Interviewer: The target is a gamma-glutamylcyclotransferase AIG2-like domain-containing protein from Spirosomataceae: MTDLLFVYGTLMQQAANPFSEHLRQHSRYIGRGSFPGQLYLVSWYPGAVSDPAAPTNVCGEVFQLLQPDLTLPLLDEYEDTAGDTGEFIRKPVTVSILGQQKRCWVYLYNFSVEKLVHIPTGDFRPYLK

The starting design is an 88-residue minibinder: GGRRGRRRRRRRREEEDRRAIRAFHPFAAILNPILAVLRRELVGILVEEADDEEEEEEIRADVKASLARLRKGILEIAFGLPVAAARQ

The predicted pose of the binder on its target:
């Protein structure tokens, strides 16, 4: 298991909400990373699909959790992760960061993306204020 | 403000954020069962109109996705995410 978390949406440092603040206060920021896949606009928040064969990447930030037993249950509830049936599912994904490959927890979108708008850059930052 | 003013605003925001985190689980514990009941009732009504199993599965998926978005919206309104922050 890993203590690294990759975030690509409303939990990134640019975001200003209680959950992103909790993450910042209970982790060490490692840097920006990416993994092969697609990013979609679900509503005001994004959802990502992991796809090792994708020509595109999902861009985001990697944090090392100082207290995974505190932070992960909180974020699991926020992201509506209910085993394998919720809106998001938390899975380990190999993330490219600082010239290395690291296994990180990622909240991946767990519903159909068929009707969602694709974000071709894989980068949600323009949607954050 | 100045440097001192920015530190005071940051501390107040951090206190508000900590209060939101403490209130989150009790709020979600009330909200989640309500949404589960609503999901079951809406699916029950809407699948009566389905012509086949494929349409029934589509209805179930659409209701689930719509209620997940509603849940996230309620949480973000309740815990201080501004709607206007969606602008670029």
């Amino acid at each position: 298991m890993t203590d690294l978390l990759f975030v690509y949406g409303t939990l990134m440092q640019q975001a200003a909400n209680p959950f992103s603040e909790h993450l910042r206060q209970h982790s060490r920021y490692i840097g920006r990373g990416s993994f092969p896949g697609q990013l979609y606009l679900v509503s005001w928040y994004p959802g990502a699909v992991s796809d090792p064969a994708a020509p595109t990447n999902v861009c985001g930030e990697v944090f090392q959790l100082l207290q995974p037993d505190l932070t992960l249950p909180l974020l699991d509830e926020y992201e509506d992760t209910a085993g394998d049936t919720g809106e998001f599912i938390r899975k380990p994904v190999t993330v490219s960061i600082l010239g290395q490959q690291k296994r990180c927890w990622v909240y991946l979108y767990n519903f159909s993306v068929e009707k969602l708008v694709h974000i071709p850059t894989g980068d949600f930052r323009p949607y954050l204020k | 403000g100045g440097r001192r003013g920015r530190r005071r605003r940051r501390r107040r925001r951090e206190e508000e954020d900590r209060r939101a985190i403490r209130a989150f689980h009790p709020f979600a514990a009330i909200l989640n069962p309500i949404l589960a009941v609503l999901r079951r009732e809406l699916v029950g009504i809407l699948v009566e109109e389905a012509d086949d199993e494929e349409e029934e599965e589509e209805i179930r998926a659409d209701v689930k996705a719509s209620l997940a978005r509603l849940r996230k919206g309620i949480l973000e309104i309740a815990f201080g995410l501004p709607v206007a922050a969606a602008r670029q």

How does it sit?

Designer: All structures and binding effects here are computed, not measured. On binder helix 1, I21 and F24 lie against a hydrophobic patch around target F19 and L74. On helix 2, K72 rests on target W44 and Y45 and forms a salt bridge with target E79. Each candidate mutates the parent, the best design so far.

Interviewer: Binder A28 touches target E77, and A68 meets target E87 and F111. Is predicted binding up, down or flat after A28G+A68E?

Designer: Far down, with no reliable pose. Glycine may destabilize the helix, or glutamate may repel target E87.

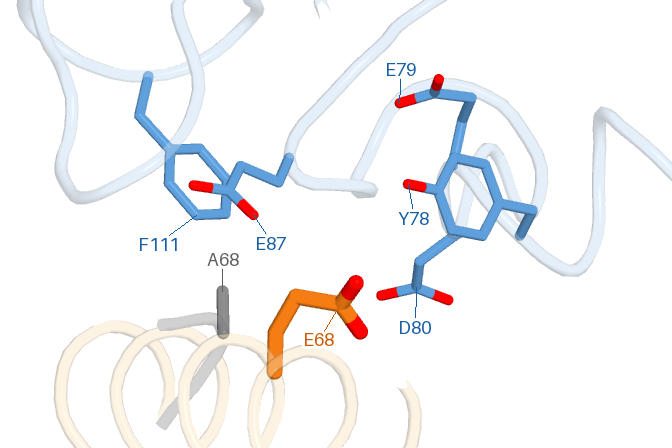
A68E near target E87 and F111, with the old side chain gray, the new orange and target residues blue. Dashes in these pictures mark polar contacts in a single prediction; the discussion ignores those that don't recur across predictions.

Interviewer: G73 grazes target W44, R87 grazes target K129, and A85 has no steady contact. Would G73I+A85Y+R87Y lose grip?

Designer: No, its predicted grip stays about the same. I73 packs against target W44, but neither tyrosine finds a partner.

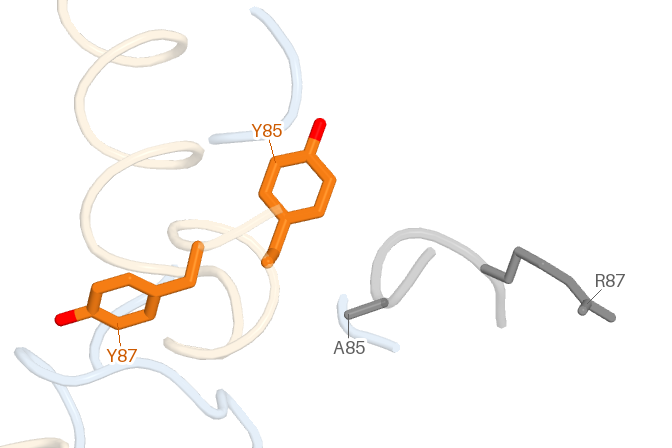
R87Y and A85Y, with no target residue close enough to draw.

Interviewer: R18T+K72L+L81Q changes the unengaged R18, the lysine bridging to target E79, and a leucine on target N17. Would it compromise the hold?

Designer: Yes, severely, in the prediction, and no dependable pose emerges. Losing the salt bridge is a plausible cause, though it isn't isolated.

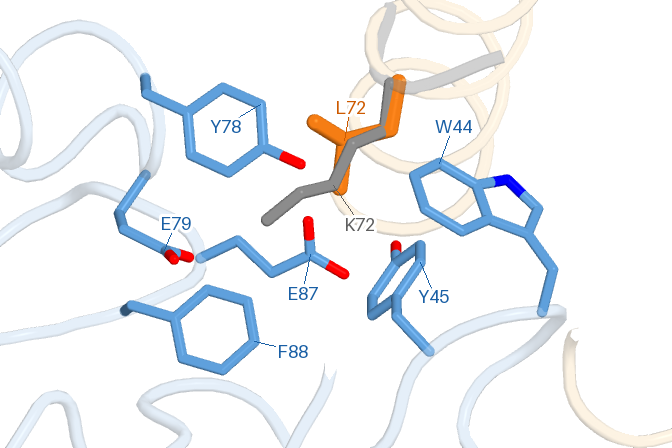
K72L beside target W44, Y45 and E79.

Interviewer: E14 sits near the like-charged target E21, and F24 touches target F19, L74, E77 and Y78. E58 skims target K115. Does E14N+F24N+E58Y weaken or strengthen the association?

Designer: Neither, as modelled. The new residues make no steady contacts and the binder shifts. New bonds from N32 and R71 to target E77 may offset the lost packing.

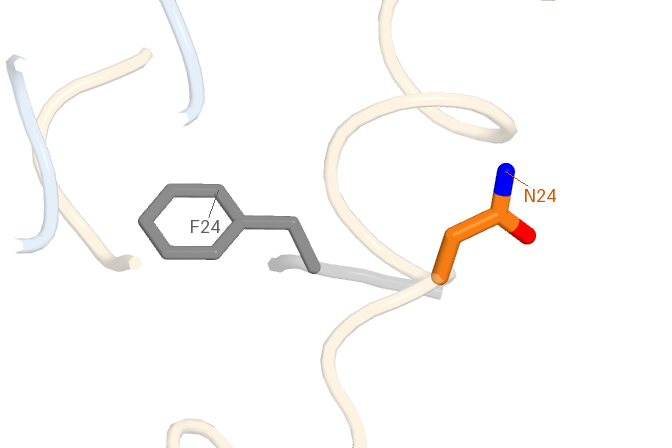
F24N, with no target residue within drawing range.

Interviewer: F24R+A65F+L81N replaces that same phenylalanine, an alanine brushing target F111, and the leucine on target N17. Is it going to bind worse?

Designer: Yes, it is predicted to. The pose shifts and F65 reaches target V42 and L116, but R24 and N81 engage nothing. Arginine probably suits the hydrophobic patch poorly.

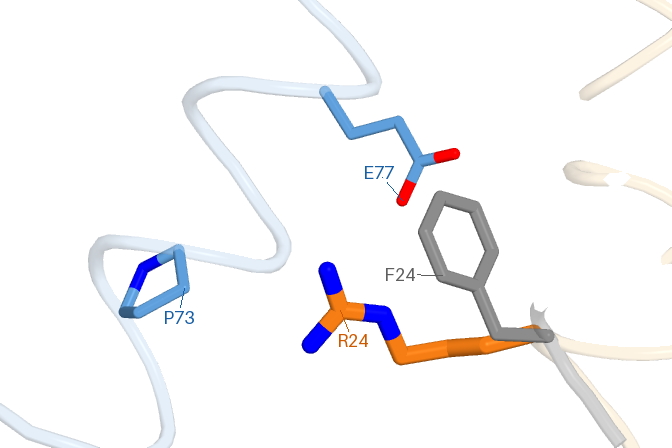
F24R near target P73 and E77.

Interviewer: R39 has no partner, while G73 and F79 only graze target W44 and P18, respectively. Up, down or flat after R39E+G73A+F79Y?

Designer: Predicted binding is up, making this the parent. In a shifted pose, A73 meets target W44 and Y79 lies across target P18, F19 and L74. Covering more nonpolar surface likely helps.

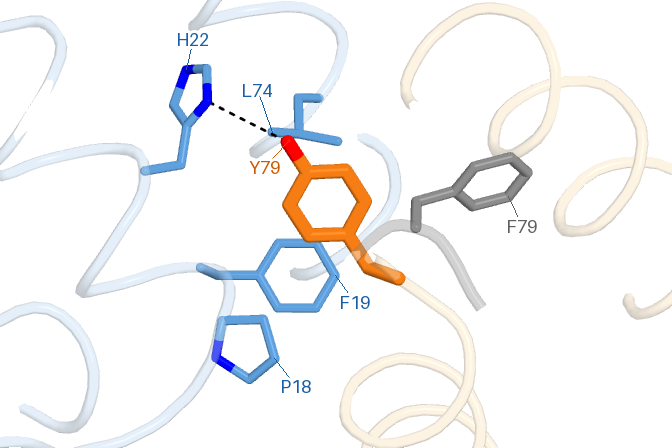
F79Y with target P18, F19, H22 and L74.

Interviewer: A28 touches target E77, and K72 sits among target W44, Y45, Y78 and E79. Would A28S+K72R lose grip?

Designer: No, the computed grip is similar. S28 hydrogen-bonds to target E77, and R72 to target T10 and Y78. Arginine keeps the aromatic packing and salt bridge, which may be what counts.

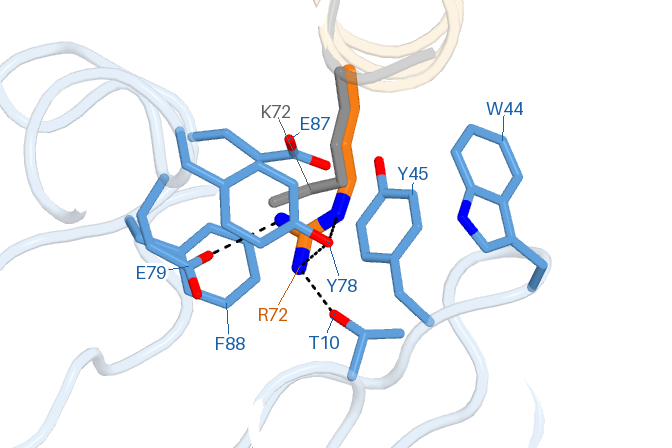
K72R among target T10, W44, Y45, Y78 and E79.

Interviewer: Would A73G+Y79F, reverting the residues on target W44 and the F19 patch, compromise the hold?

Designer: Yes, the predicted hold weakens. Both residues now make only glancing contact. Since E39 remains, this pair evidently matters, though their shares aren't separated.

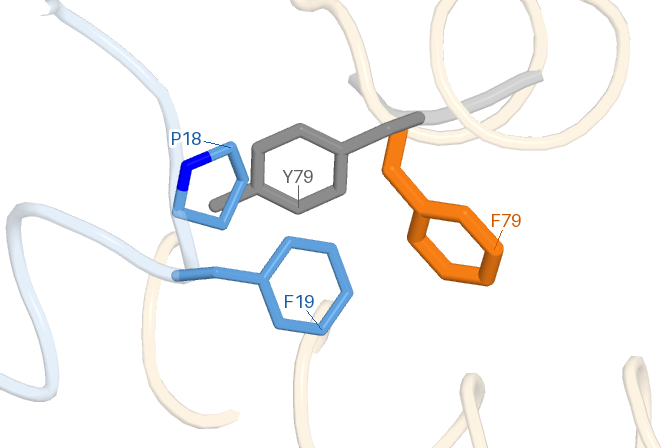
Y79F beside target P18 and F19.

Interviewer: R13 hydrogen-bonds to target Q25, and K64 leans on target F111. Does R13M+K64R weaken or strengthen the association?

Designer: Neither, by prediction. M13 loses that bond, while R64 gains one to the backbone of target T85, perhaps an even trade.

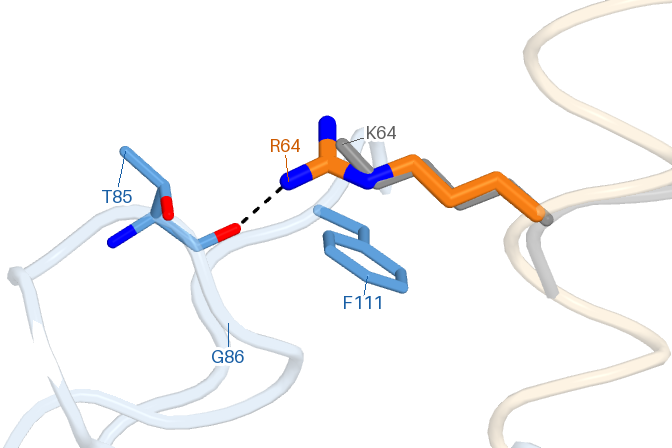
K64R with target T85, G86 and F111.

Interviewer: K64E+K72L+L75I changes the residues on target F111, E79 and F19, respectively. Will it bind worse?

Designer: Yes, far worse in the prediction, with no trustworthy pose. Both candidates containing K72L fare this way, suggesting its charge matters, though each carries other mutations.

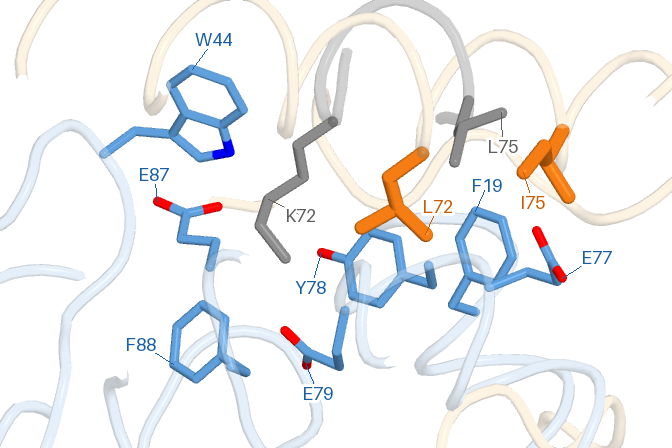
K72L and L75I overlaid on the parent's pose, near target F19, W44 and E79.

Interviewer: P26 has no steady contact, and R69 lies on target S43 and Y45. Up, down or flat after P26A+R69H?

Designer: Up, as computed, so this becomes the parent. H69 keeps those contacts and adds target V42. A26 has no partner, but replacing proline may steady helix 1. Either could be responsible.

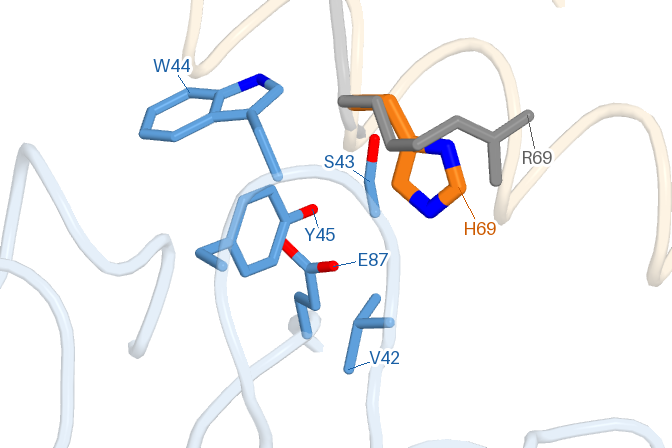
R69H beside target V42, S43 and Y45.

Interviewer: I21 touches target L70 and L74, K64 target F111, and H69 target V42, S43 and Y45. Would I21T+K64S+H69A lose grip?

Designer: No, the expected grip barely changes. T21 keeps its contacts, S64 skims target F111, and A69 retains only target Y45. Long side chains seem dispensable at 64 and 69.

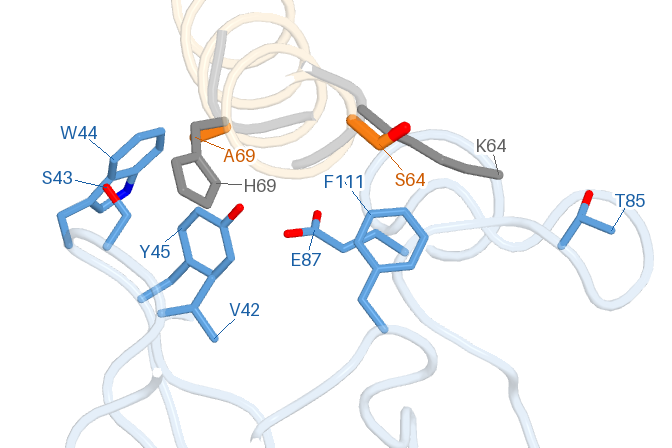
H69A and K64S near target V42, Y45 and F111.

Interviewer: F24 now touches target F19, L74 and E77, while E41 is unengaged. Would F24L+E41I compromise the hold?

Designer: Unlikely; the predicted hold stays about level. L24 still covers target F19 and L74, so the ring appears unnecessary. I41 finds no partner.

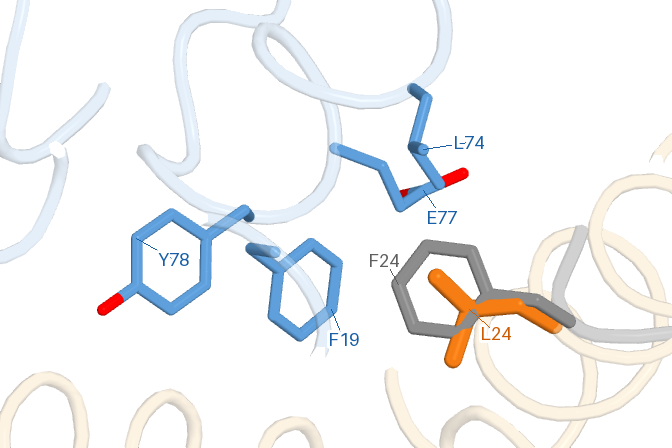
F24L with target F19, L74, E77 and Y78.

Interviewer: Neither V47 nor E56 steadily touches the target. Does V47Q+E56K weaken or strengthen the association?

Designer: Neither, as modelled, probably because both replacements also stay off the interface.

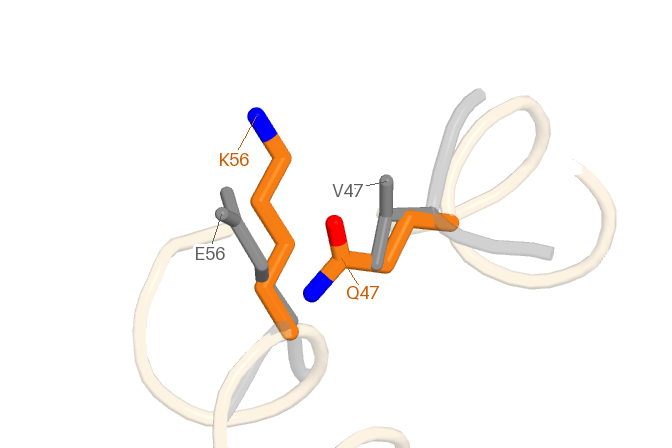
V47Q and E56K, with no target residue near enough to show.

Interviewer: R9E+F24L+P82A changes the phenylalanine on the target's F19 patch and two residues without partners. Is it going to bind worse?

Designer: No, it is predicted to bind better, and becomes the parent. L24 covers target F19 and L74, and R71 gains a salt bridge to target D80. F24L was neutral alongside E41I, so E9 or A82 may help indirectly, though neither contacts the target.

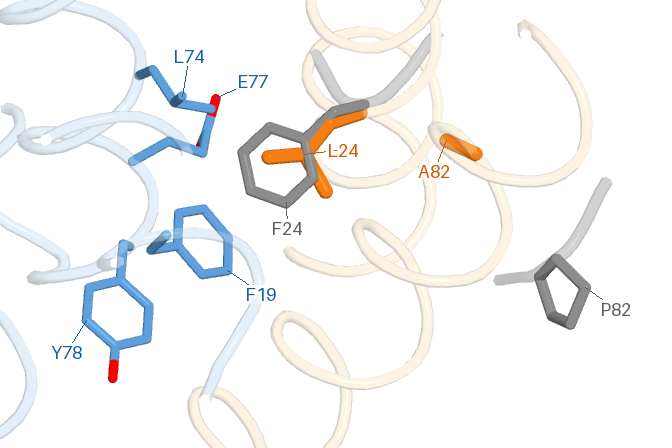
F24L and P82A, with target F19, L74, E77 and Y78.

Interviewer: N32 brushes target E77, and Y79 covers target P18, F19 and L74. Up, down or flat after N32L+Y79R?

Designer: Predicted binding is far down. L32 still only brushes target E77. R79 keeps tyrosine's neighbors and bonds to the backbone of target P18, but L24 loses target L74. Burying a charge in this nonpolar patch is probably costly.

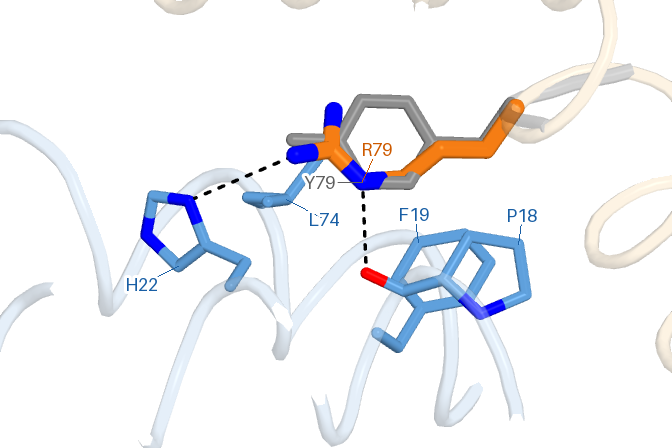
Y79R against target P18, F19, H22 and L74.

Interviewer: D17 hydrogen-bonds to target H26, I21 touches target L70 and L74, and A68 meets target E87. Would D17E+I21L+A68V compromise the hold?

Designer: Yes, the modelled hold loosens. E17 bonds to target H22 instead, L21 keeps its partners, and V68 adds target F111. Meanwhile L24 slips off target L74 and R71 loses its packing against target D80, so the reshaped side chains may disturb the fit.

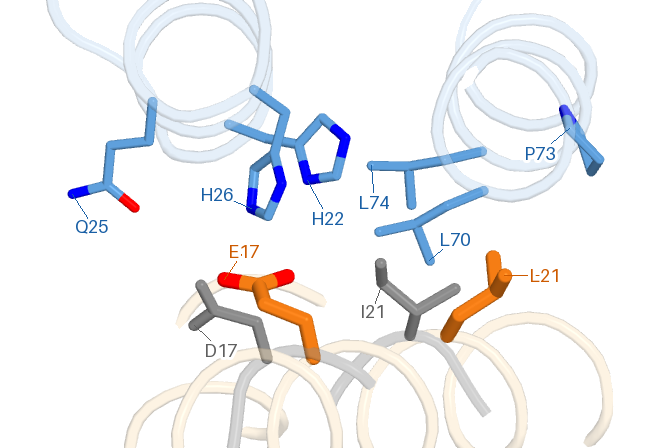
D17E and I21L near target H22, H26, L70 and L74.

Interviewer: Which design comes out best overall?

Designer: The one carrying R9E+F24L+P26A+R39E+R69H+G73A+F79Y+P82A, predicted to bind far better than the start: GGRRGRRRERRRREEEDRRAIRALHAFAAILNPILAVLERELVGILVEEADDEEEEEEIRADVKASLAHLRKAILEIAYGLAVAAARQ

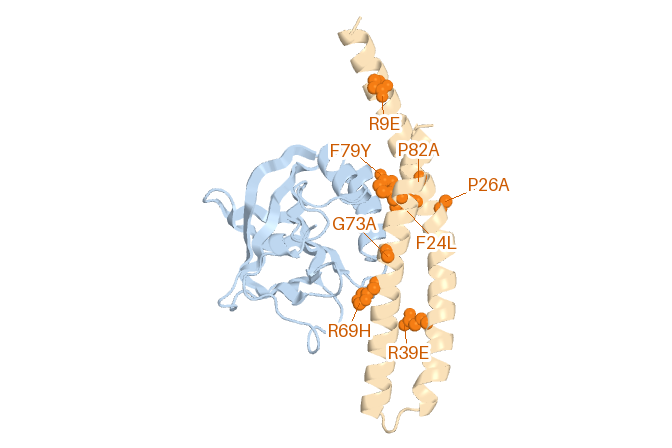
The final complex, target pale blue and binder pale orange, with side chains that differ from the start as orange spheres.

Interviewer: What does this target want from a binder?

Designer: The predictions favor uncharged packing over target P18, F19, L70 and L74, supplied by binder I21, L24, L75 and Y79. They favor lysine or arginine at 72, whose long chain lies against target W44, Y45 and Y78 while its charge meets target E79. Nearby, alanine at 73 fits against target W44, and R71 pairs with target E77 and D80. Positions 64 and 69 tolerate smaller residues, and replacing helical prolines may help.

They disfavor arginine at 24 or 79, leucine at 72, and glutamate or valine in place of A68, although each of those warnings comes from candidates with several mutations.